# An antibody Fv against an Hpt domain-containing protein from Tranquillimonas rosea

The binder covered a largely helical surface of an Hpt domain-containing protein from Tranquillimonas rosea. On this surface, alanine and valine side chains lay beside a cluster of arginines, offering both nonpolar and charged contacts. All structures and changes in binding described here came from computation, not experiment.

Target sequence, possibly one domain of the protein: MNRASSQAQFDGQVSAIRDQFLAGLPDRILEMEALCVALRRAPDRGRIDQLGMHLHKIAGIAGSLGYARLGETARRADATVSQAPAEASAAALWHEIEAQVEQCLDDMEDALDALDRSA

Starting Fv: VH: QVQLQQWGAGLLKPSETLSLTCGVYGESLSAAIWSWVRQPPGKRLEWIGEIFNQRITNYHPSLKSRVTISLDMSKNQFSLNLTSVTAADTAVYFCARTGIGPYSPFSPWGQGTLVTVSS VL: DIQMTQSPSFVSASVGDRVTITCRASQGIGDRLAWYQQKPGKAPKLVIYAASNLQSGVPSRFSGSGSGTEFTLTISSLQPEDFATYYCQHDYDRLSFGQGTKLEIK

In silico complex, binder last:
């Protein structure tokens, strides 16, 4: 009987994916923070779309790894960016998502802080 | 206390390239956003552009095709290049600092450099 | 692009007067507005940021107010060192400056 062995293998795969996600968070935070600095000074659609790619990747996995608020906040901001028409004002779009992006950054910092305490 | 001192050639002919340098004292270039602002004689201040870290730039759209702002981390200096100058580029040019937060106006400023484009 | 329009273009006033300068944005900018003081031959000097926050080292006779599209800078009792040109500046969408208000001694 291999149900316990199959569960251990599944748990190991999820743990490895979570470890990879967390290992990438410092660089993701740095890149997203730099985009936010630039967007506060001069909103532009290209940098909003770059943020959208980060948000999309977070939304695709964070919830399944136990980061429910991070995943949901990222999903909403990603939807706002991806559904915006090409002619939408970059300034209006940025100011619409800014708080959600800041929440994602806070939640990613919290995830890293929790990792440090468990280590 | 952060201080900015600027230098460069102040008299140019049409079609030449304006080149100014700003030295930053009391703070690393990595800690803030570094900007160039100009003021034509008797006219309003006009933002030219800015650079944050070594890779993120924002330029005024009317100048974007002619402007380059660069950092020299080893000298703690940043520079402005403006190509193909005309009489309309005659102005006092200032370098200036902003912080990276959402309410980070220009403070401090360099002493200013008068650039005259003669005929 | 957001246009910043100051009024009046100049003010002639005496020491001790109360002076109010207005800045209007062509669209809403929240509270993303700063005020600068500039004297001839000098770089601008920050007075107010975020519409109403007094910069460190600036006298309390200066105050700022407003949000959205209408903003004011007030000097409650004018002093000799306050005669200068004042500029507003937004940073909502690529920053730009108002045309300035020159404050002259009467």
């Amino acid at each position: 009987m291999n149900r316990a062995s199959s569960q251990a293998q599944f748990d190991g795969q999820v743990s490895a994916i979570r470890d990879q996600f967390l290992a990438g968070l410092p660089d993701r935070i740095l890149e997203m923070e730099a985009l936010c600095v630039a967007l506060r000074r001069a909103p532009d659609r290209g940098r909003i779309d770059q943020l959208g790619m980060h948000l999309h990747k977070i939304a695709g996995i964070a919830g399944s790894l136990g980061y429910a608020r991070l995943g949901e906040t990222a999903r909403r901001a990603d939807a706002t960016v991806s559904q915006a028409p090409a002619e939408a004002s970059a300034a209006a779009l940025w100011h619409e998502i800014e708080a959600q992006v800041e929440q994602c950054l806070d939640d990613m910092e919290d995830a890293l802080d929790a990792l440090d305490r468990s280590a | 206390q952060v201080q900015l001192q600027q230098w460069g050639a102040g008299l140019l002919k049409p079609s030449e390239t304006l080149s100014l340098t700003c030295g930053v004292y009391g703070e690393s270039l990595s800690a803030a956003i570094w900007s160039w602002v100009r003021q034509p004689p008797g006219k309003r201040l006009e933002w030219i552009g800015e650079i944050f870290n070594q890779r993120i730039t924002n330029y005024h759209p009317s100048l974007k095709s002619r402007v380059t702002i660069s950092l020299d981390m080893s000298k703690n200096q940043f520079s402005l290049n403006l190509t193909s100058v005309t009489a309309a580029d005659t102005a006092v040019y200032f370098c200036a600092r902003t912080g990276i937060g959402p309410y980070s106006p220009f403070s401090p400023w360099g002493q200013g450099t008068l650039v005259t484009v003669s005929s | 692009d957001i246009q910043m329009t100051q009024s009046p273009s100049f003010v002639s006033a005496s020491v001790g007067d109360r002076v109010t300068i207005t800045c209007r944005a062509s669209q809403g900018i929240g509270d993303r507005l700063a005020w600068y003081q500039q004297k001839p031959g000098k770089a601008p000097k920050l007075v107010i940021y975020a519409a109403s926050n007094l910069q460190s080292g600036v006298p309390s006779r200066f105050s700022g107010s407003g949000s959205g599209t209408e903003f004011t800078l007030t000097i409650s009792s004018l002093q000799p060192e306050d005669f200068a040109t004042y500029y507003c500046q937004h940073d909502y969408d690529r920053l730009s400056f108002g045309q300035g208000t020159k404050l002259e001694i009467k």

Binder residues carry the prefix HC (heavy chain) or LC (light chain), and residues without a prefix belong to the target. Numbering runs sequentially along each chain and follows no antibody scheme.

In the starting model, the heavy-chain loops covered Ala34, Val37, Ala38 and Arg40 and hydrogen-bonded to Arg47. Both chains converged on Arg41, and the light chain also reached Ala42, Ala91 and His95. A script chose the mutations, and each trial was made on, and compared with, the incumbent, meaning the best design up to that point.

## Arg41 and the light-chain edge

Trial 1 made HC Thr98→Glu in CDR-H3, where the threonine had rested against Arg41. Predicted affinity was lower, and the starting design remained the incumbent. The variant could not be docked with confidence, so its contacts were unknown. Arg41 already had salt bridges to HC Glu50 and LC Asp91, and another, bulkier acid may have crowded the site.

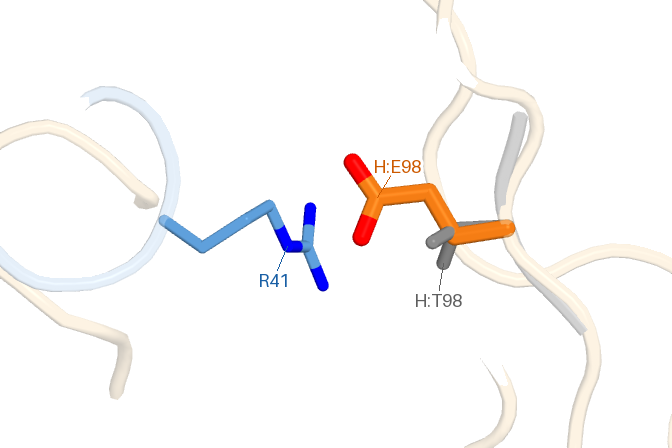
HC Thr98→Glu near Arg41, with the variant laid onto the earlier pose, the old side chain in gray, the new one in orange and the target in blue. Here and below, any dashes link polar atoms that lie close in one sampled model; the discussion ignores those that don't recur across predictions.

Trial 2 tested HC Glu50→Gln in CDR-H2. The glutamate had lain against Arg41 and formed a salt bridge with it. By the model, the variant was less likely to bind, and it was dropped. Again no reliable pose emerged. Glutamine keeps nearly the same shape but has no charge, which suggested that the ionic pairing mattered.

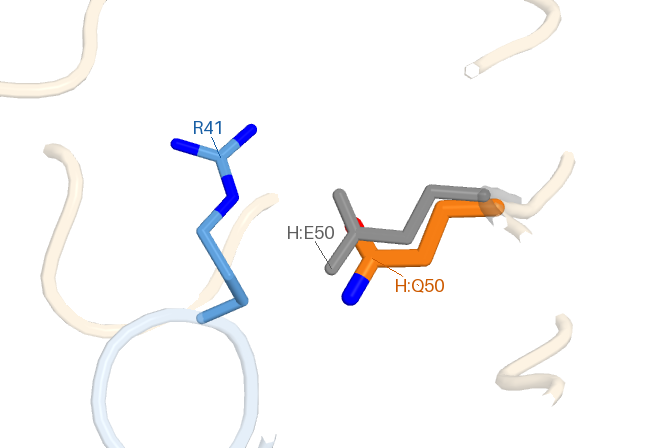
HC Glu50→Gln beside Arg41, with the variant superposed on the earlier pose.

Trial 3 introduced LC Tyr92→Thr in CDR-L3. The tyrosine had contacted Ala91 and His95, with a backbone hydrogen bond to the latter. Predicted affinity fell, so the tyrosine stayed. The variant's placement was too uncertain to interpret, although a short, branched threonine could plausibly cover less of this edge than an aromatic ring.

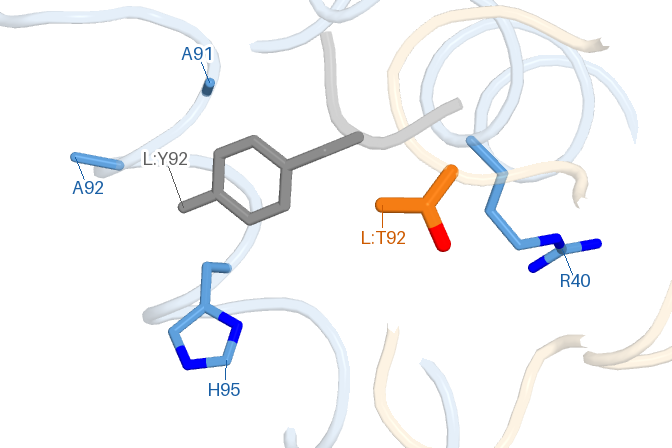
LC Tyr92→Thr with Arg40, Ala91, Ala92 and His95 of the target.

## CDR-H3 and CDR-H1 along the helical face

In trial 4, HC Pro102→Lys replaced a CDR-H3 proline that had leaned on Arg40. Predicted affinity was much higher, and the variant became the incumbent. The lysine hydrogen-bonded to Arg40 through its backbone, and the binder settled into a different pose. HC Phe52 moved from Val37 to Leu30 and Ala34, and HC Arg55 gained a salt bridge with Glu31, while HC Ile33 and HC Glu50 lost their packing against Arg41. Removing proline frees a backbone amide and loosens the loop, so the benefit may have come from the rearrangement more than from the lysine's charge.

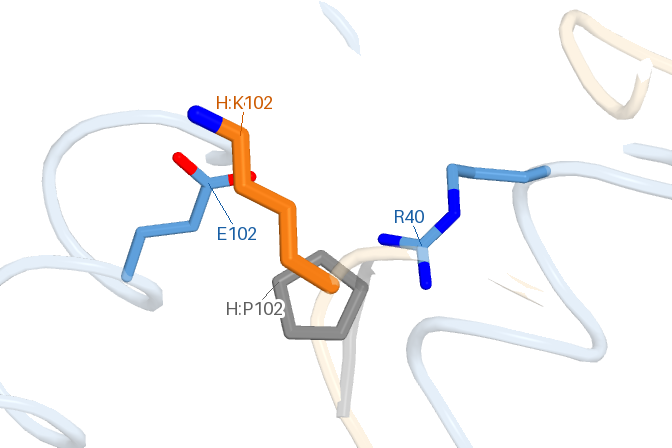
HC Pro102→Lys near target Arg40 and Glu102, with the old binder laid onto the new pose.

Trial 5 made HC Ser30→Asp in CDR-H1, at a serine that only grazed Leu30. The model rated this variant less likely to bind, and it was set aside. The aspartate found no lasting partner, and the pose moved again. HC Glu50 and HC Thr98 packed against Arg41 and HC Ile100 against Val37, but the contacts of HC Phe52 with Leu30, HC Arg55 with Glu31 and HC Ile56 with Leu35 disappeared. A carboxylate was probably a poor neighbor for a leucine flanked by acidic residues.

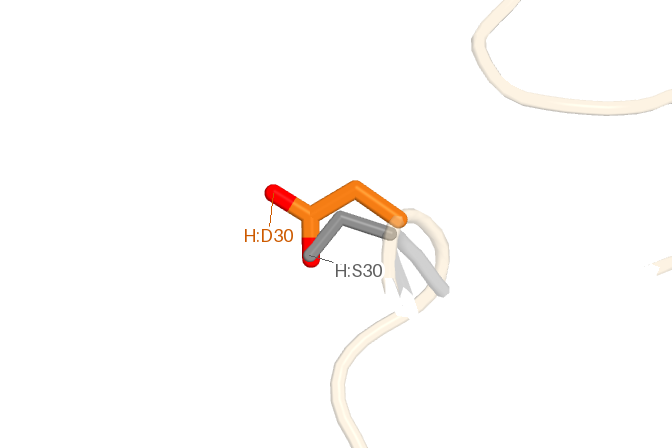
HC Ser30→Asp, with the old binder laid onto the new pose and no target residue near enough to draw.

Trial 6 tested HC Gly101→Arg in CDR-H3, where the glycine backbone had hydrogen-bonded to Arg40. Predicted affinity rose, and the mutation was carried forward. The arginine formed salt bridges with Glu33 and Asp106 and lay against Glu109, while HC Lys102 also paired with Asp106. A long cationic side chain apparently let the loop use an acidic patch that glycine could not reach.

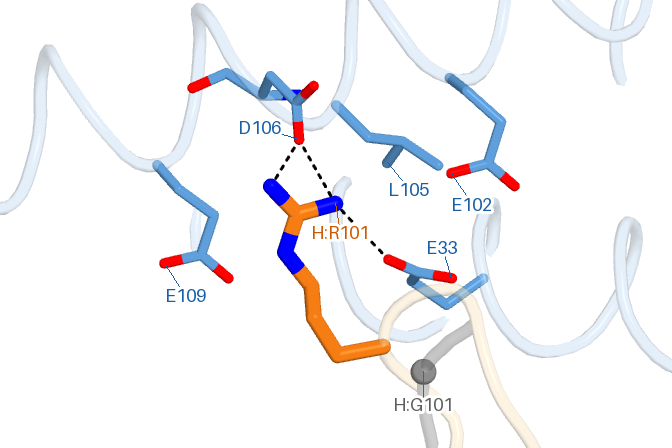
HC Gly101→Arg with target Glu33, Glu102, Leu105, Asp106 and Glu109.

## The rim around Arg40 and Arg41

Trial 7 made LC Arg94→Lys in CDR-L3. In the incumbent's pose, this arginine had only marginal contact with Arg40 and Arg41. Predicted affinity was essentially unchanged, and the incumbent was retained. The lysine merely brushed Arg41, so exchanging one loosely engaged cation for another seemed to matter little.

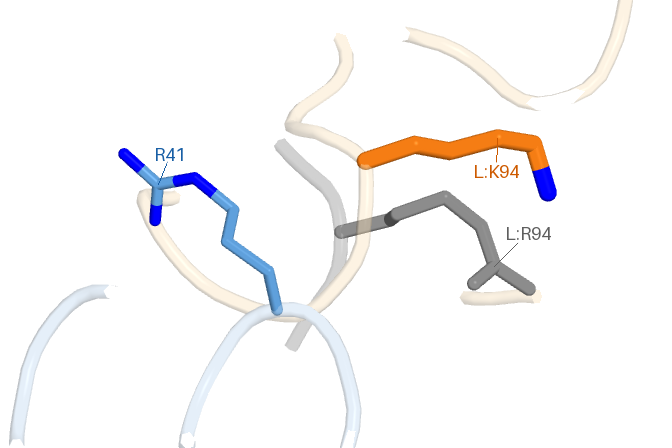
LC Arg94→Lys beside Arg41.

In trial 8, HC Ser104→Asp altered a CDR-H3 serine at the fringe of Val37, Arg40 and Arg41. The variant was less likely to bind, by the model, and was discarded. Despite the nearby arginines, the aspartate made no stable target contact. HC Arg101 gained a salt bridge with Glu102, while HC Lys102 lost its bridge to Asp106. The added charge may have been costly to bury near Val37, or may have disturbed the basic tip of the loop.

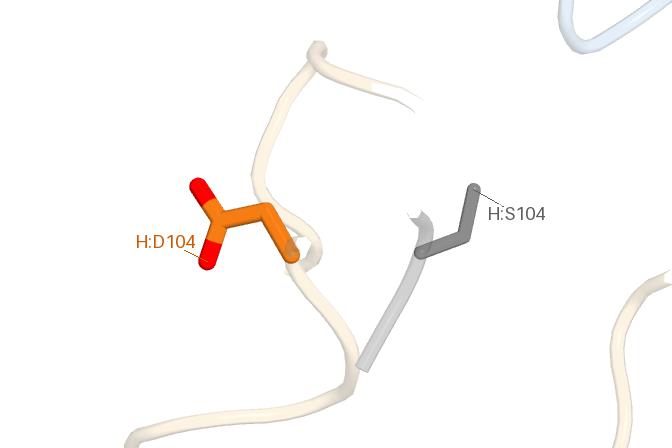
HC Ser104→Asp, with the old binder placed on the new pose and no target residue within drawing range.

Trial 9 introduced LC Asp93→Ser in CDR-L3, where the aspartate had made only glancing contact with Arg40 and Arg41. Predicted affinity was higher, making this the new incumbent. The serine touched the same two arginines just as lightly, so the contacts did not explain the gain.

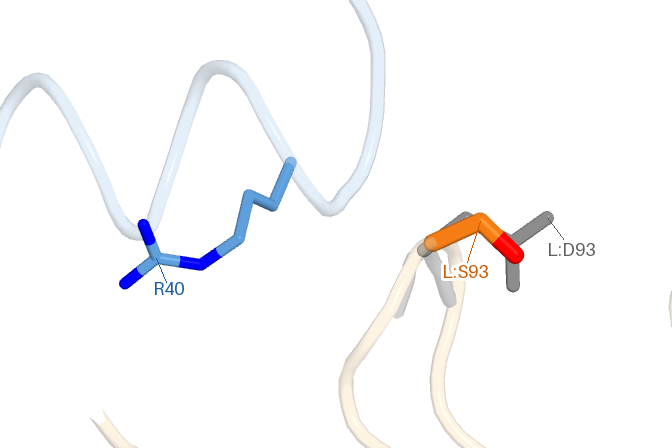
LC Asp93→Ser near Arg40.

## Charged contacts of the heavy chain

Trial 10 was the reversion HC Arg101→Gly. In the current model, the arginine lay against Ile29 and formed a salt bridge with Glu109. The reversion lowered predicted affinity and was not kept. Glycine scarcely reached Glu33 and Arg40, and HC Lys102 lost a backbone hydrogen bond to Glu33. Together with trial 6, this supported a role for the arginine at the acidic patch, although its exact partner varied between models.

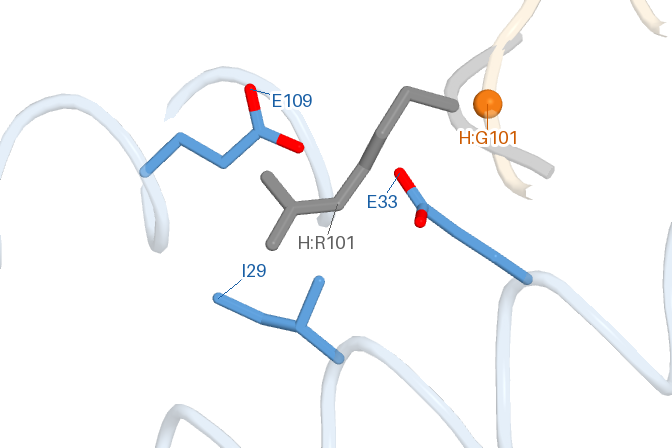
HC Arg101→Gly with Ile29, Glu33 and Glu109.

Trial 11 made HC Glu50→Ile, at the glutamate that still formed a salt bridge with Arg41. By the model, this variant was far less likely to bind, and the glutamate was retained. The isoleucine packed against Val37 and Ala38, but the pose shifted, breaking the hydrogen bonds from HC Asn58 to Arg47 and from the HC Lys102 backbone to Glu33. Both a polar and a nonpolar neutral replacement had now fared worse, which pointed to the negative charge as the important feature.

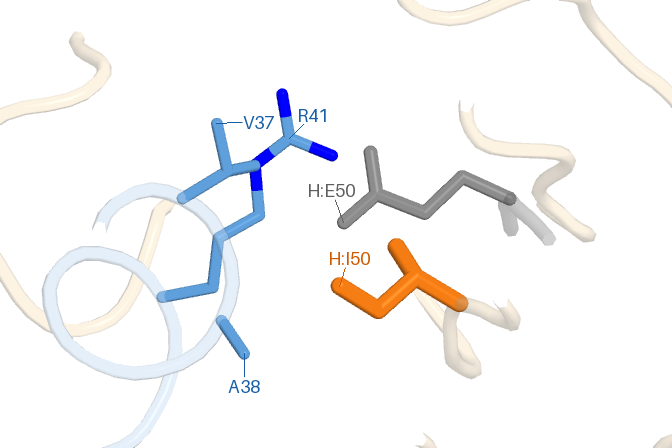
HC Glu50→Ile with Val37, Ala38 and Arg41.

## CDR-H2 and the surface from Leu30 to Arg47

Trial 12 combined HC Ala31→Ile + HC Asn58→Gln + HC Ser104→Thr + LC Arg94→Leu. HC Asn58 had contacted Ala38 and Arg41 and hydrogen-bonded to Arg47. The others were peripheral, with HC Ala31 near Leu30, HC Ser104 near Val37, Arg40 and Arg41, and LC Arg94 near the same two arginines. Predicted affinity increased, and all four mutations passed into the incumbent.

HC Ile31 now packed against Leu30. HC Gln58 kept the asparagine's contacts and added a hydrogen bond to the Ala38 backbone. HC Thr104 met Val37 and hydrogen-bonded to Arg41, as suits a side chain with both a methyl and a hydroxyl. LC Leu94 remained marginal, though it removed a positive charge from a basic neighborhood. Slightly larger heavy-chain residues may have filled gaps, but no single mutation could be credited.

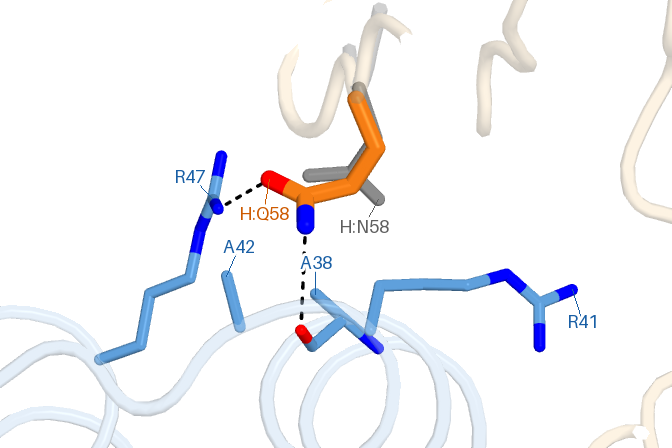
HC Asn58→Gln with Ala38, Arg41, Ala42 and Arg47.

Trial 13 tested HC Phe52→Leu in CDR-H2, where the ring had spanned Leu30, Glu31 and Ala34. Predicted affinity was much lower, and the phenylalanine stayed. Leucine reached only Ala34. Because alanine leaves the helix surface shallow and open, a broad ring was probably needed to cover it and its neighbors together.

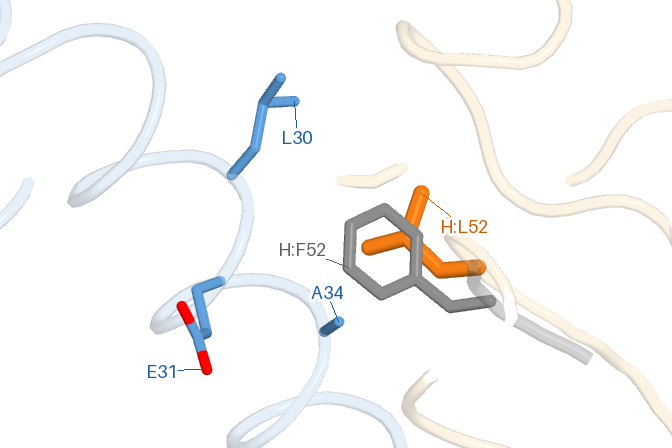
HC Phe52→Leu with Leu30, Glu31 and Ala34.

Trial 14 combined HC Arg55→Gly + HC Gln58→Asn + HC Thr98→Ser + HC Arg101→Gly. The two arginines had formed salt bridges with Glu31 and Glu109, respectively. HC Gln58 had engaged Ala38, Arg41 and Arg47, and HC Thr98 had lightly touched Arg41. The model judged the combination less likely to bind, and none of it was adopted.

HC Gly55 and HC Ser98 had no persistent contacts, HC Asn58 retained only packing against Arg41, and HC Gly101 made a backbone hydrogen bond to Arg40. HC Phe52 picked up Val37, but both it and HC Ile31 left Leu30, and framework HC Trp47 lost Arg41. The missing salt bridges were a likely cause, although only the mutation at HC position 101 had been tested alone.

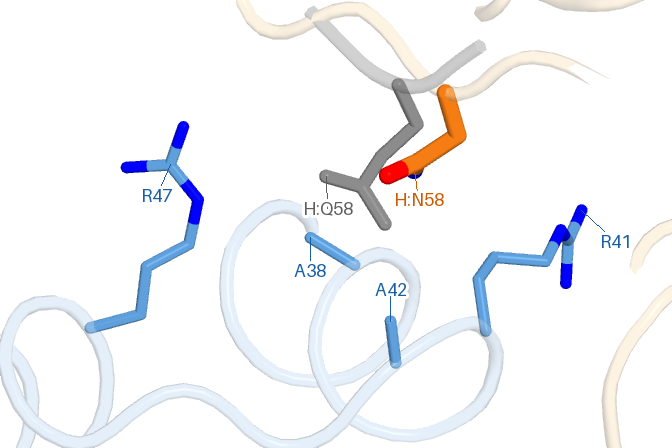
HC Gln58→Asn with Ala38, Arg41, Ala42 and Arg47.

Trial 15 made HC Asn53→Leu, at a CDR-H2 residue with no consistent target contact. Predicted affinity dropped, leaving the incumbent in place. The leucine packed against Leu30, HC Phe52 gained Val37, HC Gln58 hydrogen-bonded to the Val37 backbone, and the HC Ile100 backbone bonded to Arg40. However, HC Ile31 lost Leu30, HC Arg55 lost Glu31 and HC Ile56 lost Leu35. The new side chain seemed to compete for a surface that was already covered.

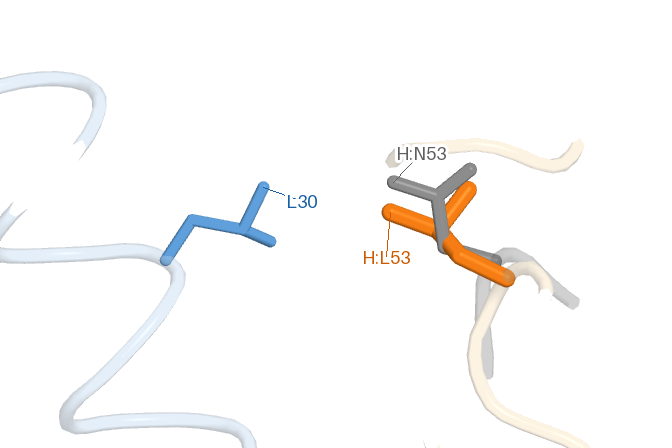
HC Asn53→Leu near Leu30, with the old binder laid onto the new pose.

## The resulting interface

The best design was the one from trial 12, which carried HC Ala31→Ile + HC Asn58→Gln + HC Gly101→Arg + HC Pro102→Lys + HC Ser104→Thr + LC Asp93→Ser + LC Arg94→Leu. Its predicted affinity was much higher than that of the starting Fv, and its interface was modelled with confidence.

Final Fv: VH: QVQLQQWGAGLLKPSETLSLTCGVYGESLSIAIWSWVRQPPGKRLEWIGEIFNQRITQYHPSLKSRVTISLDMSKNQFSLNLTSVTAADTAVYFCARTGIRKYTPFSPWGQGTLVTVSS VL: DIQMTQSPSFVSASVGDRVTITCRASQGIGDRLAWYQQKPGKAPKLVIYAASNLQSGVPSRFSGSGSGTEFTLTISSLQPEDFATYYCQHDYSLLSFGQGTKLEIK

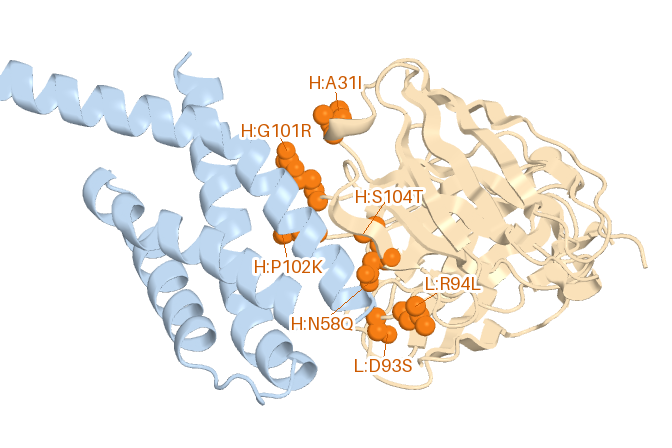
The whole final complex, with the target in pale blue, the binder in pale orange and side chains that differ from the start as orange spheres.

The predictions favored a binder that covered the helical strip from Leu30 to Ala38 with nonpolar side chains and paired with the charges around it. The clearest preferences were an aromatic ring at HC position 52, over Leu30, Glu31 and Ala34, and an acid at HC position 50, facing Arg41. HC Ile31, HC Ile33, HC Ile56 and HC Ile100 completed the cover, while HC Trp47 and LC Leu95 flanked Arg41.

At the edges, the models favored arginine at HC position 101 for the acidic patch around Glu109, and lysine over proline at HC position 102. HC Arg55 paired with Glu31, and the neutral, polar HC Gln58 and HC Thr104 hydrogen-bonded to Arg47 and Arg41, respectively, though these three were never tested individually. The light chain made few contacts in the final pose, with serine preferred to aspartate at LC position 93.

The predictions argued against neutralizing HC Glu50, shrinking HC Phe52 or HC Arg101, and crowding Leu30 from HC position 53. Threonine at LC position 92 was also disfavored, at least in the starting design. So were new acids at HC positions 30, 98 and 104: on this arginine-rich surface, a carboxylate was favored where it formed a well-placed salt bridge, and mere proximity to an arginine was not enough.